# Tuning a minibinder against an autophagy-related protein

The target is an autophagy-related protein from flowering plants (Mesangiospermae).

Target sequence: MAKSSFKLEHPLERRQAEAARIREKYPDRIPVIVEKAERSDIPDIDKKKYLVPADLTVGQFVYVVRKRIKLSAEKAIFIFVKNTLPSTAAMMSAIYEESKDEDGFLYMTYSGENTFGSM

Starting binder: DEEVKKEYNVVTYKETEFTPEFIRINVLQAIHILLAIIKANGGNVSIEFIISYIKGFLEHMPDLAIRSEEYKKKYDQ

All structures and binding changes here are computed by a model that assesses each variant's interface, not measured.

## Round 1: Glu15 and Ile25

Changing binder Glu15 to Tyr and Ile25 to Met is predicted to destabilize the complex, so the starting design remains the baseline. Glu15, in a loop, forms a salt bridge with target Arg68, while Ile25, on helix 2, rests against target Tyr63, Arg66 and Ala73. The variant cannot be placed reliably, and neither replacement can be blamed alone.

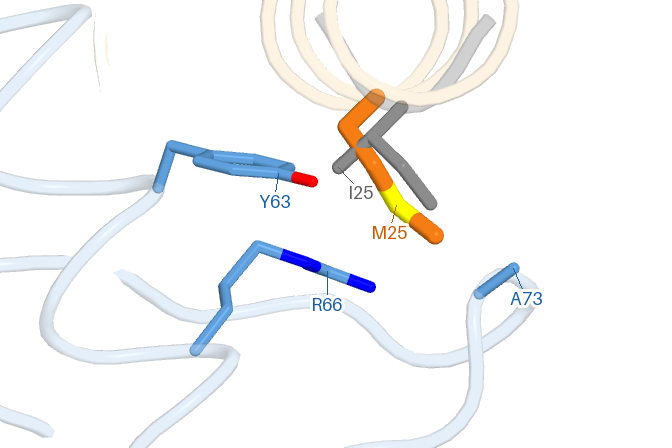
Ile25 to Met beside target Tyr63, Arg66 and Ala73, with the old side chain gray, the new one orange and target residues blue. Dashes in these pictures mark polar contacts in a single prediction; the text follows the consensus of the predictions, so the two can differ.

## Round 2: Tyr8

The binder replacement Tyr8 to Leu underperforms in silico and is dropped. This loop tyrosine hydrogen-bonds to target Glu18 and nestles among target Ile22, Lys49, Tyr50 and Leu51. With leucine, the binding geometry is uncertain. A smaller, branched side chain may be a poor substitute for a flat ring.

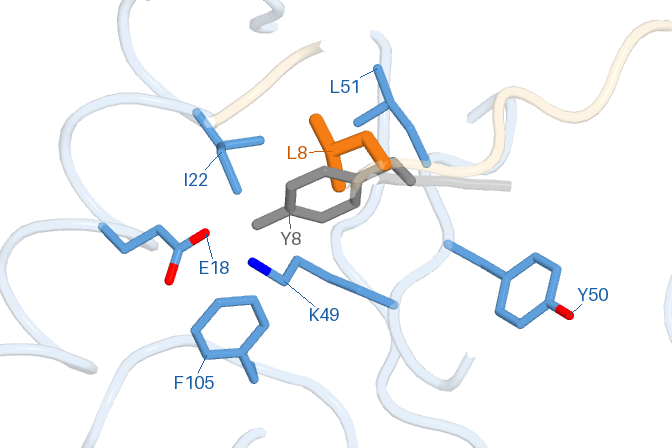
Tyr8 to Leu among target Glu18, Ile22, Lys49 and Leu51.

## Round 3: Ile25

With Ile25 to Thr, the binder is predicted to bind much more tightly and becomes the baseline. Threonine keeps contact with target Tyr63 and Arg66, whose polar groups may suit a smaller, more polar neighbor. Elsewhere, binder Val10 gains a backbone hydrogen bond to target Arg68, binder Val11 meets target Phe61, and binder Lys74 pairs with target Asp55.

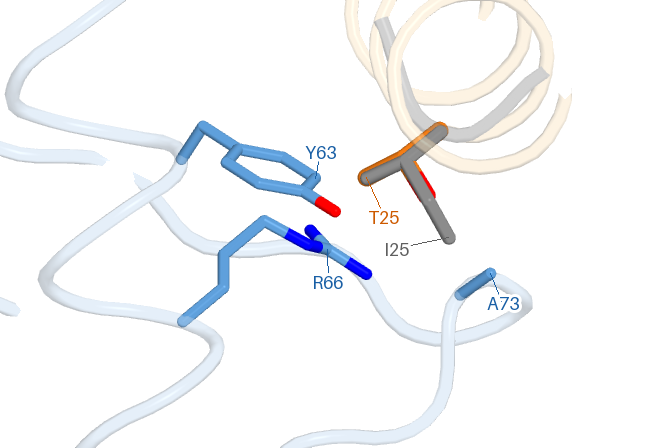
Ile25 to Thr beside target Tyr63, Arg66 and Ala73.

## Round 4: Glu15

Binder Glu15 to Met is predicted to destabilize the complex greatly and is discarded. Glutamate lies against target Val64 and pairs with target Arg68, whereas neutral methionine only grazes target Tyr63 and Val64. The missing salt bridge is a likely cause, though binder Val11 also loses some packing.

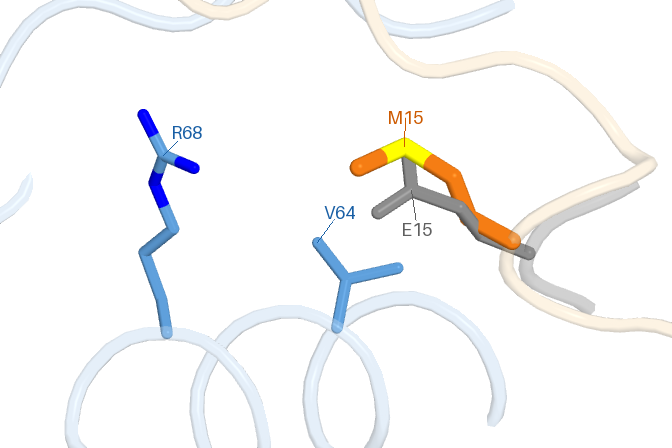
Glu15 to Met near target Val64 and Arg68.

## Round 5: Tyr8

Binder Tyr8 to Phe leaves predicted binding about the same, so the baseline stands. Phenylalanine gives up the hydrogen bond to target Glu18 but preserves the ring's packing and adds target Phe105. Alongside the leucine result, this suggests that the ring matters more than its hydroxyl.

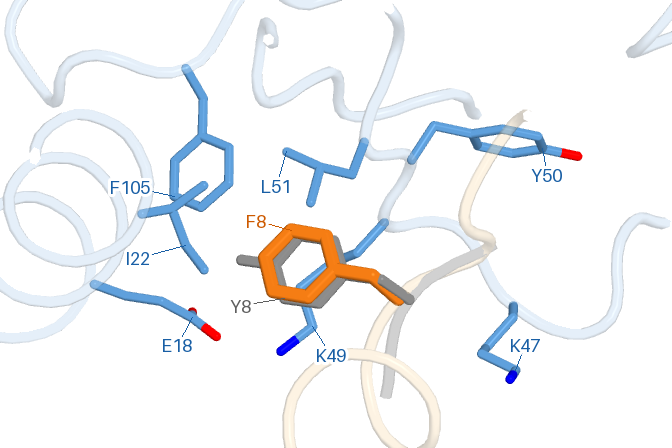
Tyr8 to Phe among target Glu18, Ile22, Leu51 and Phe105.

## Round 6: Gln29

A binder carrying Gln29 to Asp is predicted to bind far more weakly and is set aside. From helix 2, glutamine hydrogen-bonds to target Arg66 and the backbone of target Ile77. The shorter aspartate forms a salt bridge with that arginine but loses the backbone bond. Reach and hydrogen bonding appear to outweigh charge here.

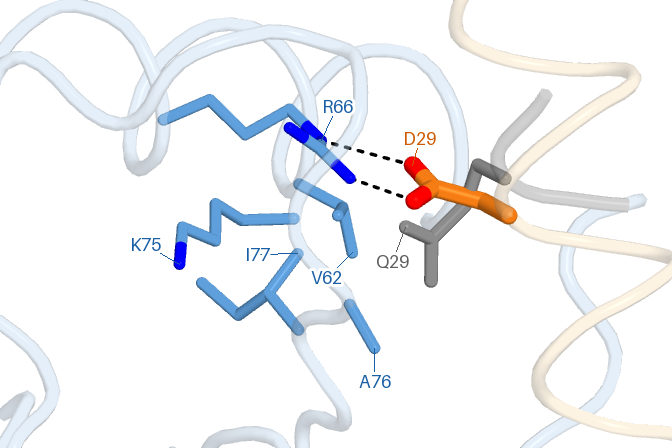
Gln29 to Asp near target Val62, Arg66 and Ile77.

## Round 7: Glu21

Glu21 to Gln, on the binder's helix 2, underperforms badly in silico and is not kept. A salt bridge with target Lys67 gives way to a faint contact with target Tyr63. Since the side chains are similar in size, the lost charge is the probable cause.

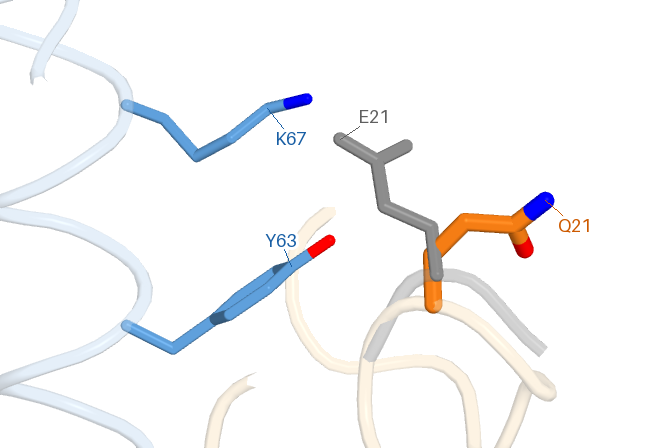
Glu21 to Gln beside target Tyr63 and Lys67.

## Round 8: Ala36

Binder Ala36 to Leu is predicted to destabilize the complex severely, so alanine stays. Its methyl group, on helix 2, fits against target Phe78 and Asn114. Leucine may be too bulky, although the variant's placement is too uncertain to show a clash.

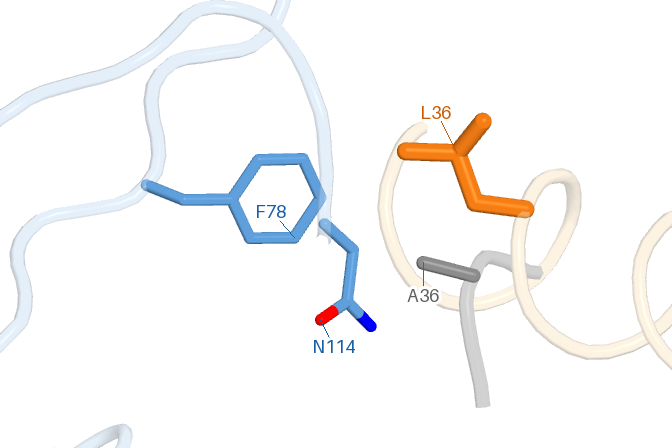
Ala36 to Leu facing target Phe78 and Asn114.

## Round 9: Asn26

Binder Asn26 to Gln outperforms the baseline in silico and is carried forward. Asparagine, on helix 2, only brushes target Gly59 and Tyr63. Glutamine is a methylene longer and hydrogen-bonds to the backbone of target Gly59, which plausibly explains the gain.

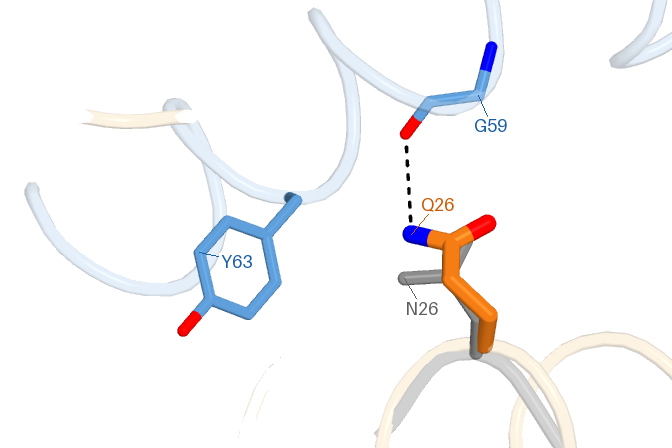
Asn26 to Gln near target Gly59 and Tyr63.

## Round 10: Asn9 and Ile33

With Asn9 to Trp and Ile33 to Val, the binder is predicted to bind much more weakly, and neither is kept. Tryptophan preserves the loop's backbone pairing with target Lys49 and Leu51 but loses asparagine's hydrogen bonds to target Arg68 and the Lys47 backbone. Binder Val33 settles against target Phe78. The lost bonds are the likelier problem, but the effects cannot be separated.

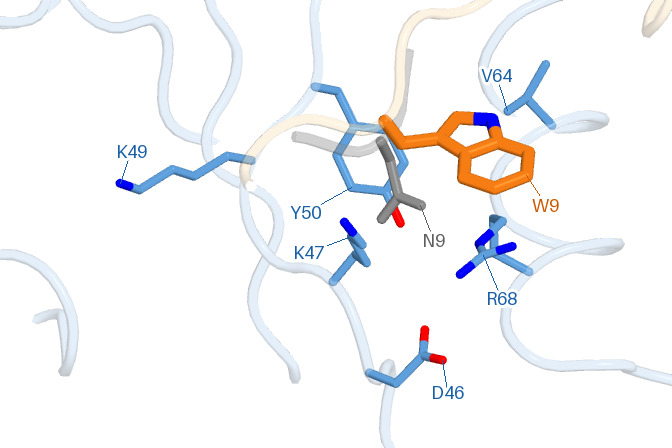
Asn9 to Trp among target Lys47, Lys49, Tyr50 and Arg68.

## Round 11: Val11 and Glu15

Together, binder Val11 to Ile and Glu15 to Met underperform in silico, leaving the baseline unchanged. Isoleucine retains valine's contacts and adds packing against target Leu51, while methionine again forfeits the salt bridge to target Arg68. The setback is milder than in round 4, but the baseline differs, so isoleucine cannot be credited.

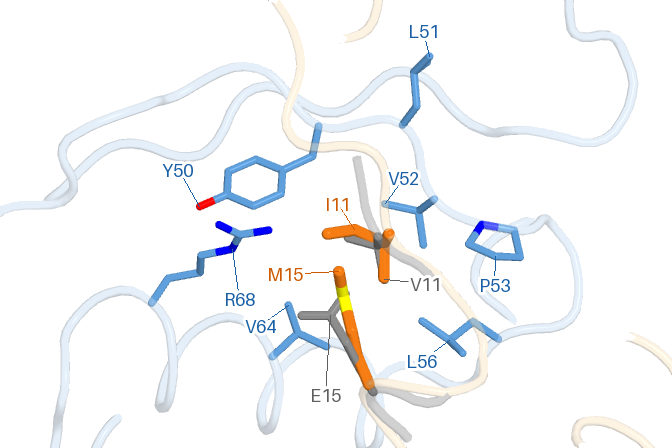
Val11 to Ile and Glu15 to Met near target Leu51, Val64 and Arg68.

## Round 12: Glu15

Binder Glu15 to Asp is predicted to destabilize the complex and is dropped. Aspartate keeps the charge yet loses the salt bridge to target Arg68, merely skimming target Tyr63 and Val64. This position seems to need glutamate's length as well.

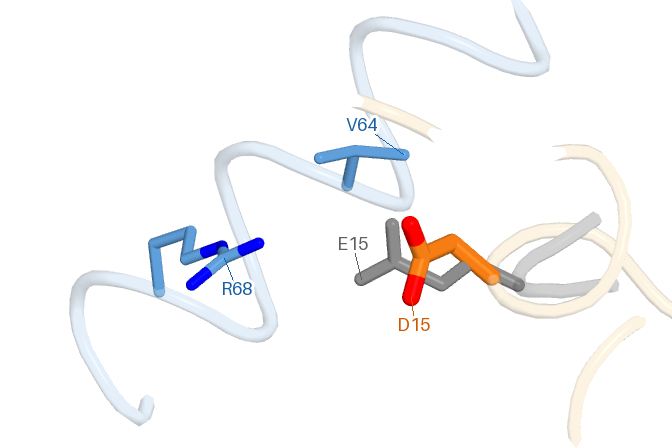
Glu15 to Asp near target Val64 and Arg68.

## Round 13: Thr16 and Glu21

Combining Thr16 to Val with Glu21 to Asp gives a binder predicted to bind more tightly, and both join the baseline. Valine offers a fully nonpolar surface to threonine's old neighbors, target Leu56 and Gln60. Binder Glu21 has only marginal contact in the preceding baseline, whereas aspartate hydrogen-bonds to target Tyr63 and forms a salt bridge with target Lys67. Either replacement, or both, could be responsible.

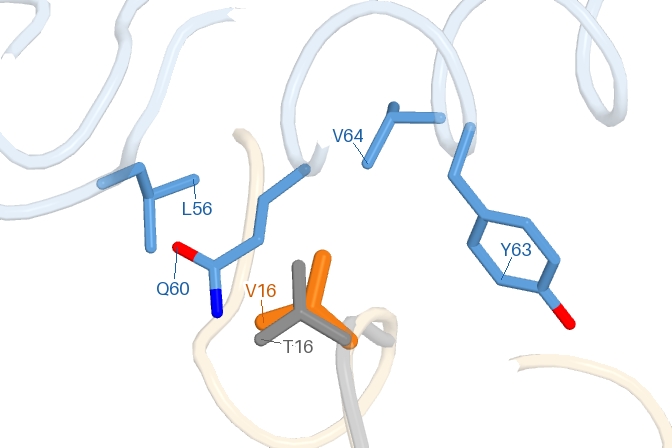
Thr16 to Val beside target Leu56 and Gln60.

## Round 14: Ile47

Ile47 to Leu, on the binder's helix 3, performs about equally in silico and is not adopted. Neither side chain makes lasting contact with the target, which fits a neutral result.

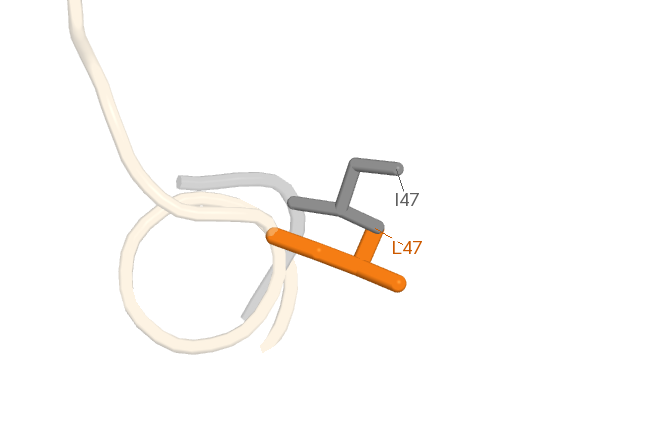
Ile47 to Leu, with no target residue close enough to draw.

## Round 15: Phe22 and Arg24

Binder Phe22 to Ile plus Arg24 to Gln is predicted to destabilize the complex sharply, so the baseline holds. Phenylalanine spans target Gln60 and Tyr63, while isoleucine reaches only the tyrosine. Glutamine loses arginine's glancing contact with target Ala73, and binder Tyr71 lets go of target Asp55 and Leu56. The lost ring may matter most, but it is not tested alone.

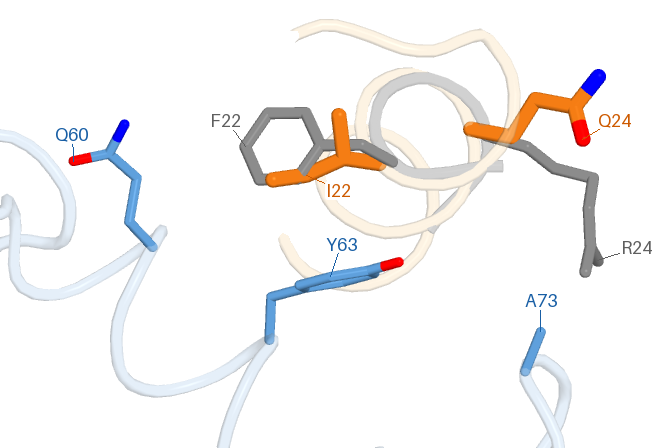
Phe22 to Ile and Arg24 to Gln near target Gln60, Tyr63 and Ala73.

## Round 16: Tyr8

On this baseline, binder Tyr8 to Phe again makes little difference to predicted binding, and tyrosine stays. The ring once more trades a hydrogen bond to target Glu18 for contact with target Phe105, reinforcing the idea that the hydroxyl is optional.

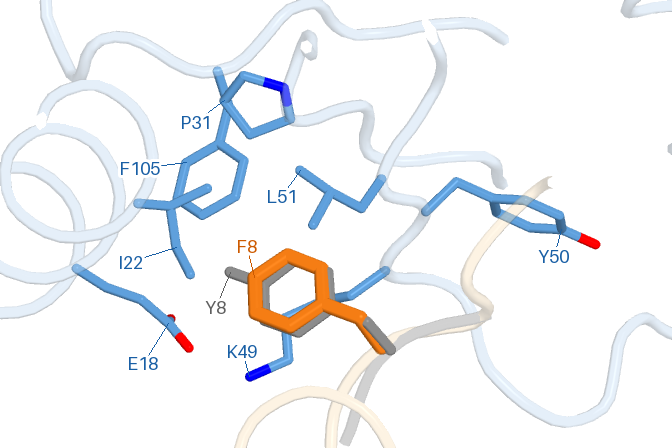
Tyr8 to Phe among target Glu18, Ile22, Pro31 and Phe105.

## Round 17: Val16

With Val16 to Arg, the binder is predicted to bind far more weakly, so valine remains. Arginine still touches target Leu56 and gains a salt bridge to target Asp55, but binder Tyr13 loses its hold on both. The long side chain appears to win its contact by displacing a useful neighbor.

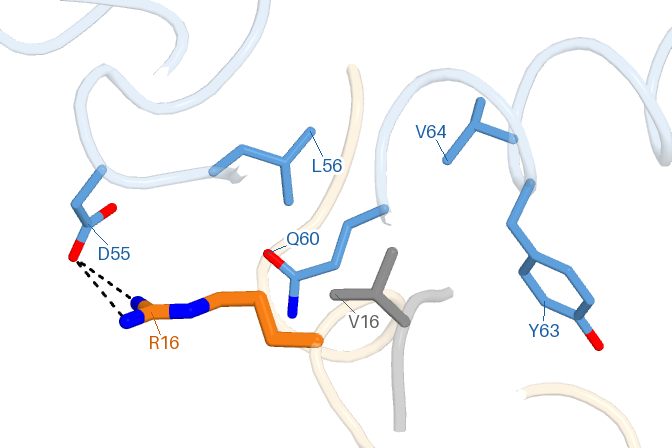
Val16 to Arg near target Asp55, Leu56 and Gln60.

## Round 18: Asp1

Binder Asp1 to Asn leaves predicted stability essentially unchanged and is not retained. The salt bridge to target Lys25 fades to slight contact with target Lys25 and Tyr26. A charge pair at a presumably mobile chain end may contribute little.

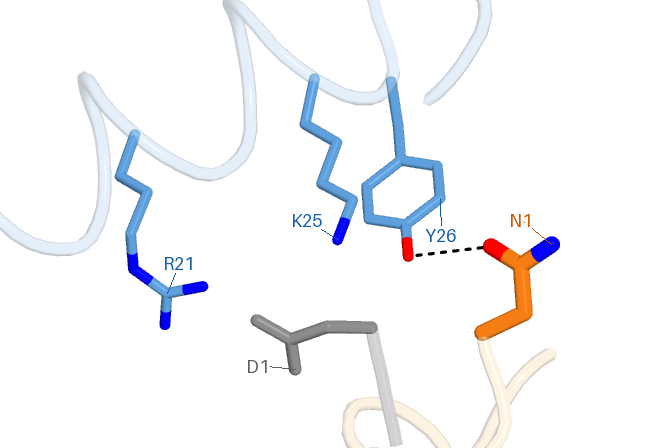
Asp1 to Asn near target Arg21, Lys25 and Tyr26.

## Round 19: Val11

Binder Val11 to Leu underperforms by a wide margin in silico and is discarded. Leucine keeps the backbone hydrogen bonds to target Arg29 and Leu51 but exchanges packing on target Pro53 for Phe61. That modest shift does not clearly explain so large a loss. Valine, branched nearer the backbone, may better suit pairing with the target's strand.

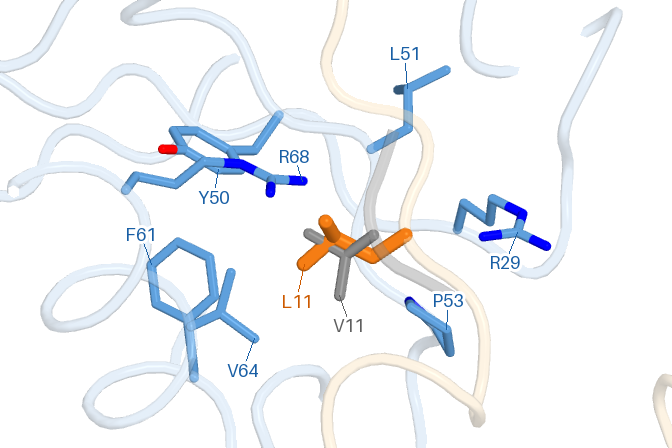
Val11 to Leu among target Arg29, Leu51, Pro53 and Phe61.

## The resulting design

The best design comes from round 13 and carries Thr16 to Val, Glu21 to Asp, Ile25 to Thr and Asn26 to Gln. It is predicted to bind much more tightly than the start, with a confidently modelled interface.

Final binder: DEEVKKEYNVVTYKEVEFTPDFIRTQVLQAIHILLAIIKANGGNVSIEFIISYIKGFLEHMPDLAIRSEEYKKKYDQ

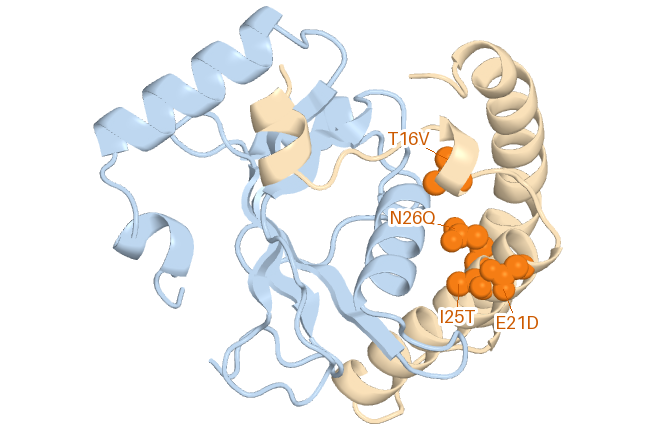
The whole complex, with the target pale blue, the binder pale orange and side chains that differ from the start as orange spheres.

## What this target wants

Along the target strand from Lys49 to Pro53, the predictions favor a binder loop with an aromatic ring at position 8, a compact valine at 11 and, less certainly, a hydrogen-bonding asparagine at 9. Further along, they favor glutamate at 15 to reach target Arg68, and a small side chain at 16 that leaves binder Tyr13 in place.

On helix 2, the preferred pattern is an acid at 21 facing target Lys67, probably a ring at 22, threonine at 25 and a small residue at 36. Glutamines at 26 and 29 can reach the target's backbone, although the bond from 26 is not evident in the final model.

The predictions argue against neutralizing binder positions 15 or 21, shortening 15 or 29, adding bulk at 16 or 36, and putting leucine at 8 or 11. They also caution against gaining a salt bridge at the expense of existing hydrogen bonds and packing.